# Shaping a nanobody against an aryl-sulfate sulfotransferase

A glutamate projects from a helix of the target, an aryl-sulfate sulfotransferase from Alphaproteobacteria, placing a negative charge beside hydrophobic side chains. A 114-residue nanobody is modelled over this site. All structures and binding outcomes here come from computation, and none is measured.

Target sequence, possibly a single domain: MKKRSVSIRGHRTSLSLEDPFWDELLLLANESGTSVAGLITEIDKNRQAGLSSAVRIFVLQTLKQKAAACRTVSGVTD

Starting nanobody: DVQLQESGGGLVQAGGSLRLSCAASGSLSNFFALGWWRQAPGKEREFVARIYLVGLISLADSVKGRFTISIDSAENTLALQMNRLKPEDTAVYYCFAGSGGQYWGQGTQVTVSS

Predicted complex (target, then binder):
């Protein structure tokens, strides 16, 4: 678990996040047309838990919904 | 291939309202992020509003309290309700969809007269 420093509403905030979650957050920020700091700020504004927990939950829920949408496409592979 | 088409733009007096709509060639539930950006002449495209499929909503500070973003499941459209419009809101408004990549509409002109 690594501490990450991000600016939220003009304040430096430390966030402890495991690399797999951080790496996915980078991809999701790009796909949503925002920066990692921007996405974290959006999550922070609506969170009901600690920031690190809210970020992990957002990543998990997003990936589950993406997987559900992708499942409707017939994938025939070896 | 994803195609997005905006509608609802036009000319409106300051203080007035407009509702923009965006239709997609496929189900909007296929995208984890949907939103609106705008670009005024001579300026960079700027964020207006975003809604995530997981329910998270974000608005630019300049439009909070005036604009509302929503998904109309029955119409399969993304909407932007714009109230208390100001001349500074004059721009081309672009629909955005995100999932594995970024997809943009062609834009619809909104002009707010003083």
């Amino acid at each position: 678990m690594k501490k990450r420093s991000v600016s939220i509403r003009g304040h430096r905030t430390s966030l402890s996040l495991e690399d797999p979650f951080w790496d996915e957050l980078l991809l999701l920020a790009n796909e949503s047309g925002t920066s990692v700091a921007g996405l974290i700020t959006e999550i922070d504004k609506n969170r009901q838990a600690g920031l690190s927990s809210a970020v992990r939950i957002f990543v998990l829920q997003t990936l589950k919904q993406k997987a559900a949408a992708c499942r409707t496409v017939s994938g025939v592979t070896d | 291939d994803v195609q997005l088409q905006e509608s609802g733009g036009g000319l409106v007096q300051a203080g007035g309202s407009l509702r923009l709509s965006c239709a997609a060639s496929g189900s909007l539930s296929n995208f984890f992020a949907l939103g609106w950006w705008r670009q005024a002449p001579g300026k960079e495209r700027e964020f207006v509003a975003r809604i995530y499929l997981v329910g998270l909503i974000s608005l630019a500070d300049s439009v909070k309290g005036r604009f509302t973003i929503s998904i109309d499941s029955a119409e399969n459209t993304l909407a932007l309700q714009m109230n208390r419009l100001k001349p500074e809101d004059t721009a081309v408004y672009y629909c955005f969809a995100g999932s594995g990549g970024q997809y943009w509409g062609q834009g619809t002109q909104v002009t707010v007269s003083s």

Numbering runs sequentially along each chain, not by an antibody scheme. The glutamate is target Glu42, met by the binder's CDR2, while CDR1 and CDR3 approach the helix end around target Ser32. Every replacement is in the binder, and each design is compared with the reference, the best design so far.

## Around target Glu42 and Ser32

What do R50S and S99N do to the strength of the complex? They are predicted to weaken it greatly. Binder Arg50 forms a salt bridge with target Glu42, hydrogen-bonds to the Ser32 backbone and touches Thr34, whereas binder Ser99 only grazes target Glu31. The new complex cannot be placed reliably. Serine lacks arginine's reach and charge, making R50S the likelier cause.

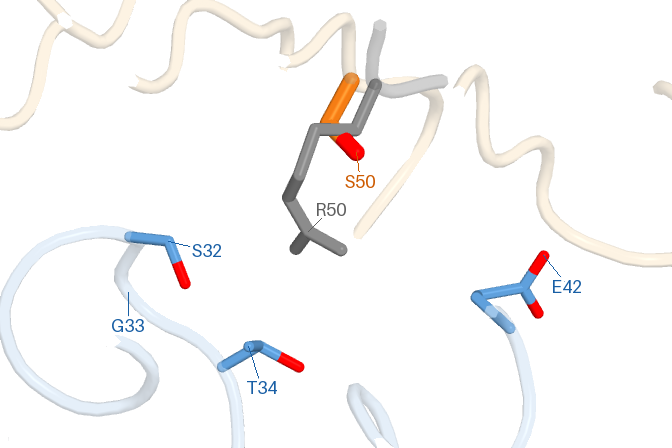
R50S near target Ser32, Gly33, Thr34 and Glu42, with the old side chain gray, the new one orange and target residues blue. These views use one predicted model apiece and draw its polar contacts as dashes; the text follows the consensus of the predictions, so the two can differ.

Do S58H and Q102S leave affinity intact? No, predicted affinity drops. In the reference, binder Ser58 hydrogen-bonds to target Glu42, and binder Gln102 to the target's Asn30 backbone. No dependable arrangement emerges, but histidine may be too bulky for the first bond and serine too short for the second.

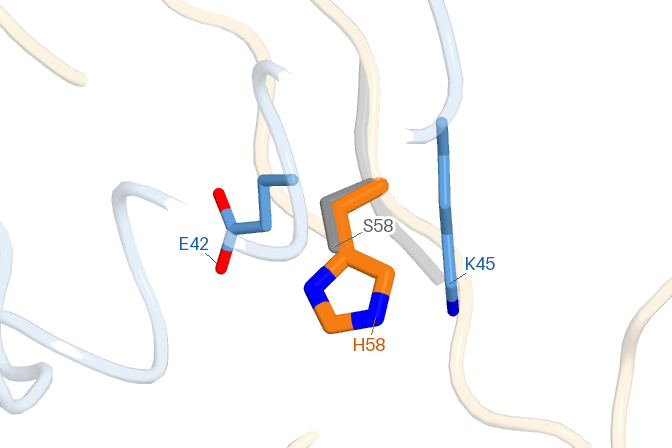
S58H beside target Glu42 and Lys45.

Do F96Y and Q102F make the nanobody bind better? No, it is predicted to bind worse. In CDR3, Tyr96 hydrogen-bonds to the backbone of target Ser32, a residue Phe96 simply rests against. Phe102 touches target Gly33 but loses glutamine's bond to Asn30. The new bond may not repay the lost one.

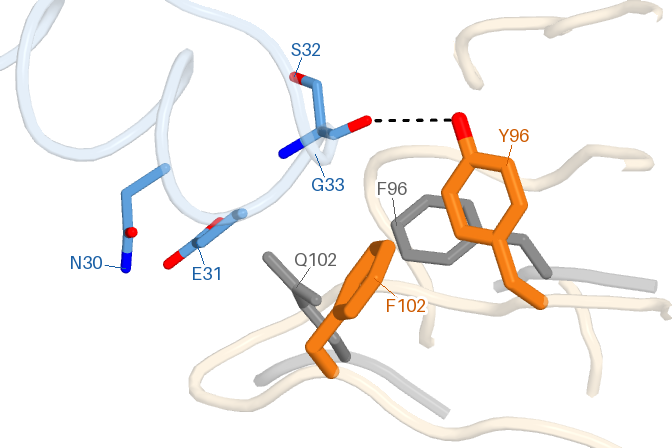
Q102F and F96Y near target Asn30, Glu31, Ser32 and Gly33.

How do A33P and G98N affect the complex? They weaken it sharply in the model. Binder Ala33 sits against target Ser32, and binder Gly98 skims Glu31. The new geometry is uncertain, though either adding proline or removing glycine could restrict a loop's backbone.

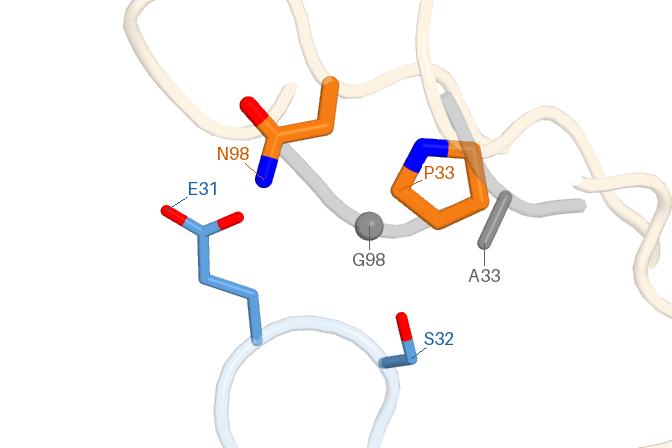
A33P and G98N beside target Glu31 and Ser32.

## The aromatic contacts

Does affinity survive F32Y and F96L? No, computed affinity falls. Binder Phe32 lies against target Leu28, Ser32, Thr62 and Lys66. Tyrosine trades Ser32 for Glu31 and hydrogen-bonds to Lys66, while binder Leu96 scarcely reaches target Ser32. Losing the ring at 96 may contribute, but the two effects cannot be separated.

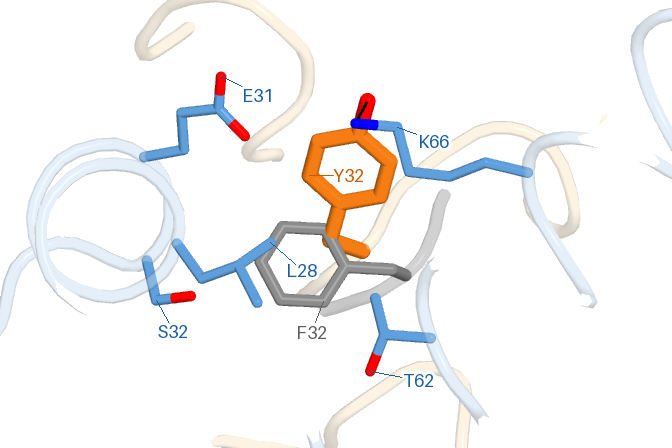
F32Y among target Leu28, Glu31, Ser32, Thr62 and Lys66.

Do Y52N and Q102H improve binding? No, predicted binding is far worse. Binder Tyr52 contacts target Ser32, Leu39 and Phe58 and hydrogen-bonds to Glu42, suiting a patch that is both oily and charged. Asparagine probably cannot span it, and histidine may disturb binder Gln102's backbone bond, though the modelled complex is too uncertain to tell.

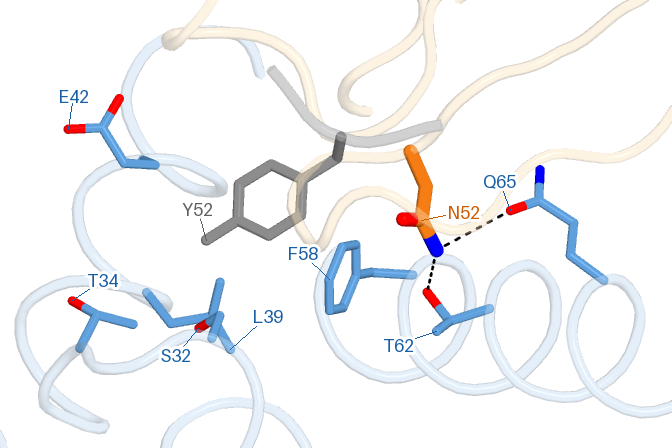
Y52N near target Ser32, Leu39, Glu42 and Phe58.

## The edges of CDR2 and CDR3

What do L56I and G101I do to the complex? They are predicted to strengthen it, and this design becomes the reference. Like leucine, binder Ile56 nestles against target Glu42, Ile43, Asn46 and Phe58. Binder position 101 still only brushes target Glu31. Elsewhere, the backbone of binder Ser29 gains a hydrogen bond to target Gln65. A subtle change in seating may explain the gain, with neither replacement singled out.

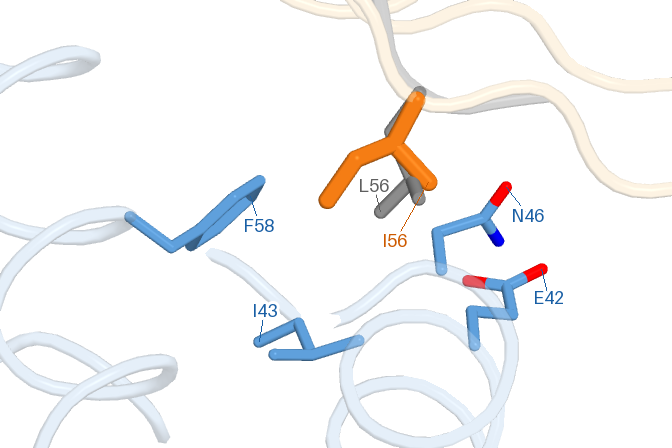
L56I against target Glu42, Ile43, Asn46 and Phe58.

Is affinity preserved with G98N and G100N? No, predicted affinity drops steeply. Both binder glycines lie by target Glu31, and Gly100 hydrogen-bonds to it through its backbone. The model finds no convincing fit for the asparagines. This stretch of CDR3 may need glycine's small size or flexibility.

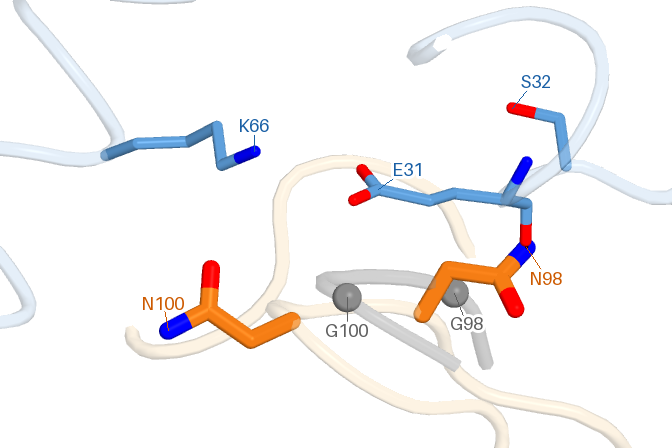
G100N and G98N near target Glu31, Ser32 and Lys66.

## CDR1 and the surroundings of target Glu42

Do N30K and S58D tighten binding? No, it is expected to be much weaker. The binder's Asn30 is peripheral, just reaching target Gln65, Ala69 and Val73. Aspartate at binder 58 swaps a hydrogen-bond donor for a negative charge beside target Glu42. Repulsion is plausible, although no trustworthy structure shows it.

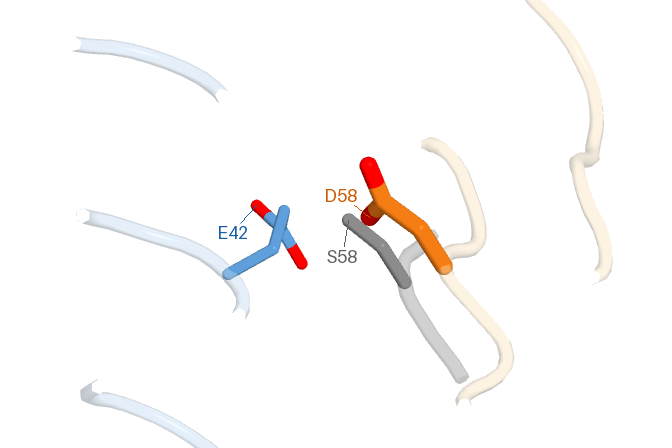
S58D beside target Glu42.

What happens to the complex with F32H and A33V? It is predicted to grow stronger, and both replacements join the reference. Binder His32 gives up phenylalanine's contact with target Ser32, keeps Leu28, Glu31, Thr62 and Lys66, and adds a hydrogen bond to Glu31. Binder Val33 meets target Ser32 as alanine did, and binder Gln102 now touches Glu31. A compact polar ring and a fuller neighbour may together suit this partly charged surface.

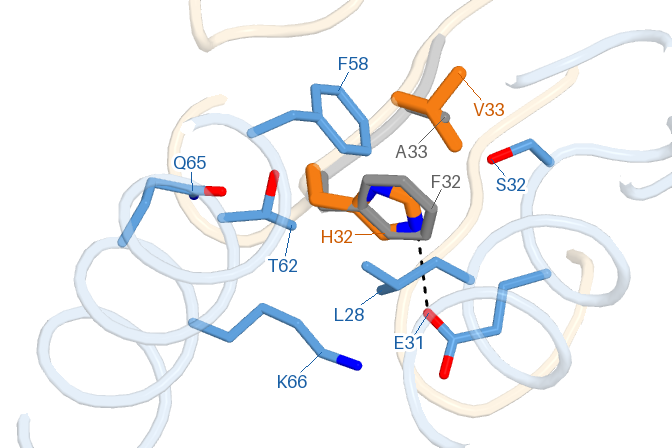
F32H and A33V among target Leu28, Glu31, Ser32, Thr62 and Lys66.

Do R50S and V54E leave affinity intact? No, the model predicts a large drop and cannot settle on a placement. Serine again removes binder Arg50's salt bridge, along with its bonds to the target backbone at Ser32 and Gly33. Binder Val54 leans on target Phe58 and Gln61, where glutamate would bring charge against an aromatic ring. Both changes could be costly.

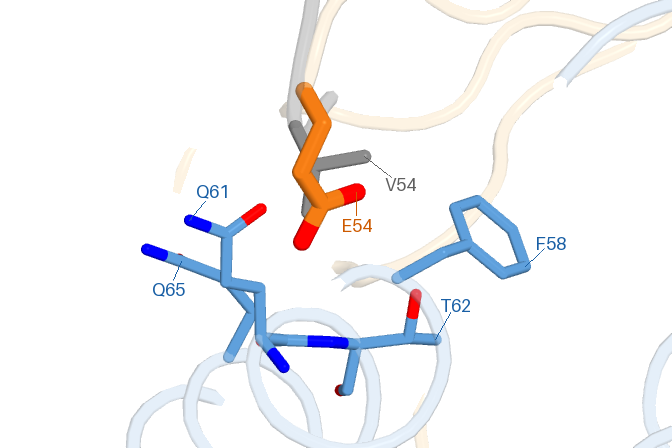
V54E near target Phe58, Gln61, Thr62 and Gln65.

Does pairing S58H with F96Y help binding? No, predicted binding is far worse. Binder His58 touches target Glu42 but lacks serine's hydrogen bond. Binder Tyr96 keeps its contact with target Ser32 and again bonds to that backbone. The lost Glu42 bond is a plausible cause, yet both designs containing Tyr96 also fare poorly.

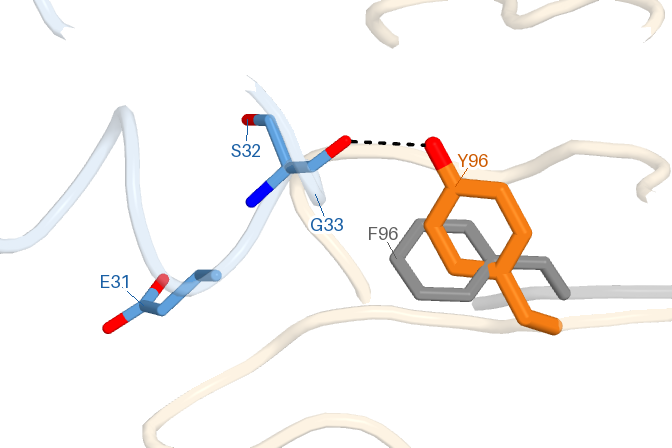
F96Y beside target Glu31, Ser32 and Gly33.

## Target Gln65 and Glu31

What do L53Q and I101G do to the strength of the complex? They raise it in the prediction, giving a new reference. Binder Gln53 lies against target Gln65 as leucine did, perhaps a better match for a polar neighbour. Position 101 returns to glycine, still marginal to target Glu31, so Ile101 appears dispensable. Binder Arg50 gains close contact with target Glu42, while binder Phe31 loses a backbone bond to Gln65. These shifts do not clearly explain the gain.

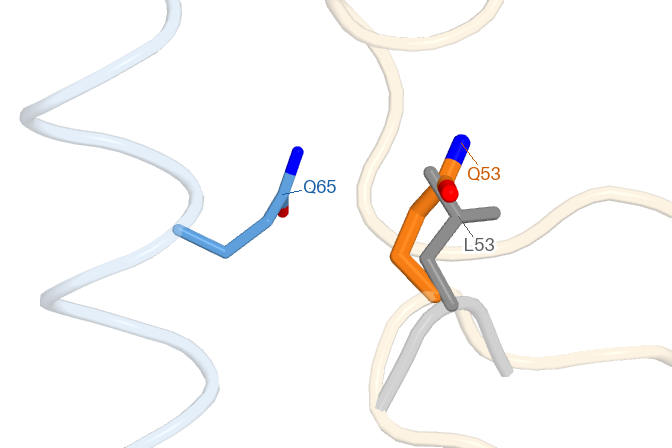
L53Q beside target Gln65.

Does affinity hold with G98N and Q102Y? No, computed affinity falls sharply. Binder Asn98 gains a bond to the target's Glu31 backbone, and Tyr102 keeps glutamine's backbone bond to target Asn30 while adding another to that residue. However, binder Gly100 loses its bond to Glu31, His32 leaves target Leu28, and Arg50 shifts its packing from Glu42 to Ser32. The new bonds seem to come at the expense of the wider fit.

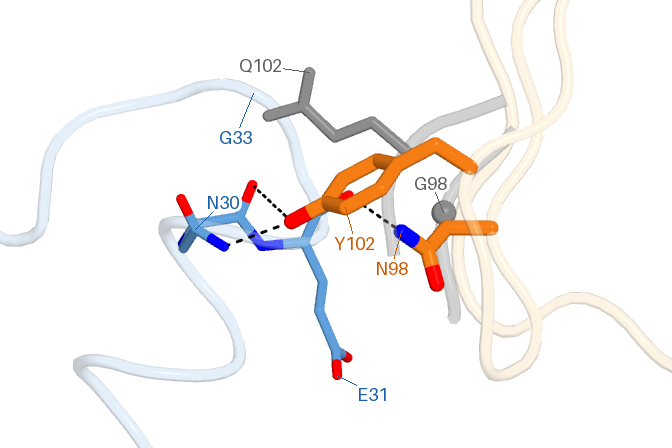
Q102Y and G98N near target Asn30, Glu31 and Gly33.

Do Q53Y and I56V make the nanobody bind better? No, it binds worse in the model. Binder Tyr53 keeps the contact with target Gln65, but the shorter Val56 no longer reaches target Ile43, and binder Arg50 sits less snugly against Glu42. Thinner hydrophobic packing may be responsible.

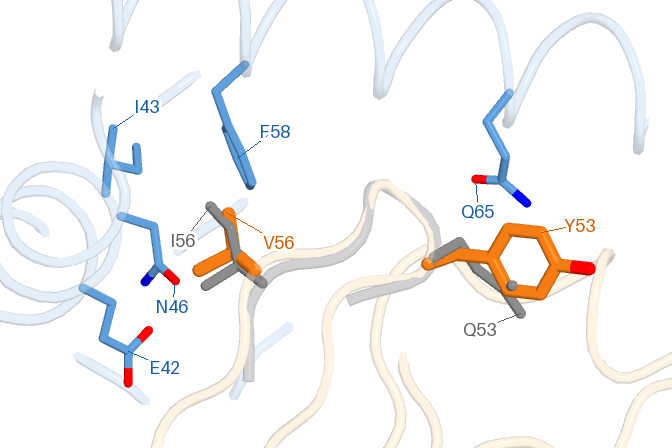
I56V and Q53Y near target Glu42, Ile43, Asn46, Phe58 and Gln65.

How do Q53T and S99T affect the complex? They are predicted to weaken it. Binder Thr53 replaces glutamine's packing against target Gln65 with a hydrogen bond, while binder Thr99, like serine, hardly meets target Glu31 and Lys66. The contacts offer no clear reason for the decline.

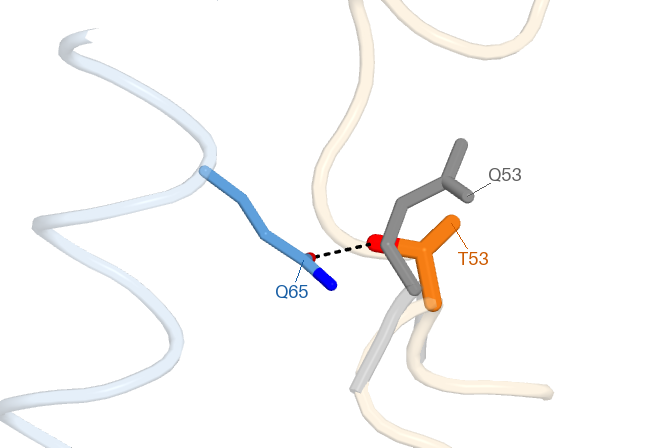
Q53T beside target Gln65.

## What this target wants

The best design carries F32H, A33V, L53Q and L56I. It is predicted to bind far better than the start, with moderate confidence in its modelled interface.

Its sequence: DVQLQESGGGLVQAGGSLRLSCAASGSLSNFHVLGWWRQAPGKEREFVARIYQVGIISLADSVKGRFTISIDSAENTLALQMNRLKPEDTAVYYCFAGSGGQYWGQGTQVTVSS

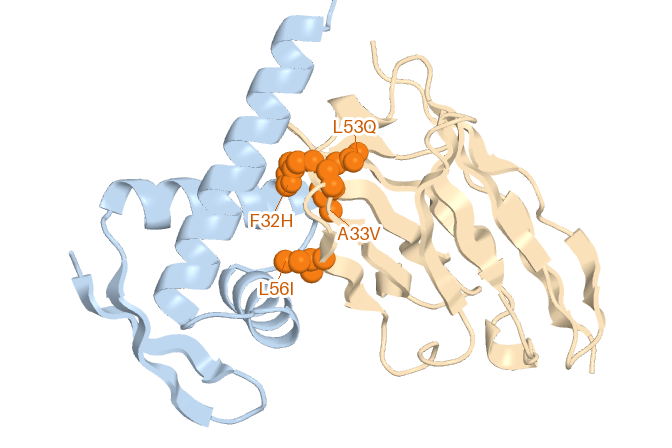
The whole final complex, with the target pale blue, the binder pale orange and side chains that differ from the start as orange spheres.

The predictions favor surrounding target Glu42 with a long positive side chain, an aromatic hydroxyl and a small donor: binder Arg50, Tyr52 and Ser58. Beside them, they favor hydrophobic Val54 and Ile56 over target Phe58, with Ile56 also reaching Ile43, and polar Gln53 against target Gln65.

Along the target's Asn30 to Ser32, they favor binder His32 paired with Val33, a plain ring at 96, glycines at 98 and 100, and Gln102 for its backbone bond.

They disfavor designs that shorten binder positions 50, 52 or 56, put acids at 54 or 58, add bulk at 58 or 98, or place proline at 33. Because replacements come in pairs, these preferences are inferences, and an extra hydrogen bond does not by itself promise better predicted binding.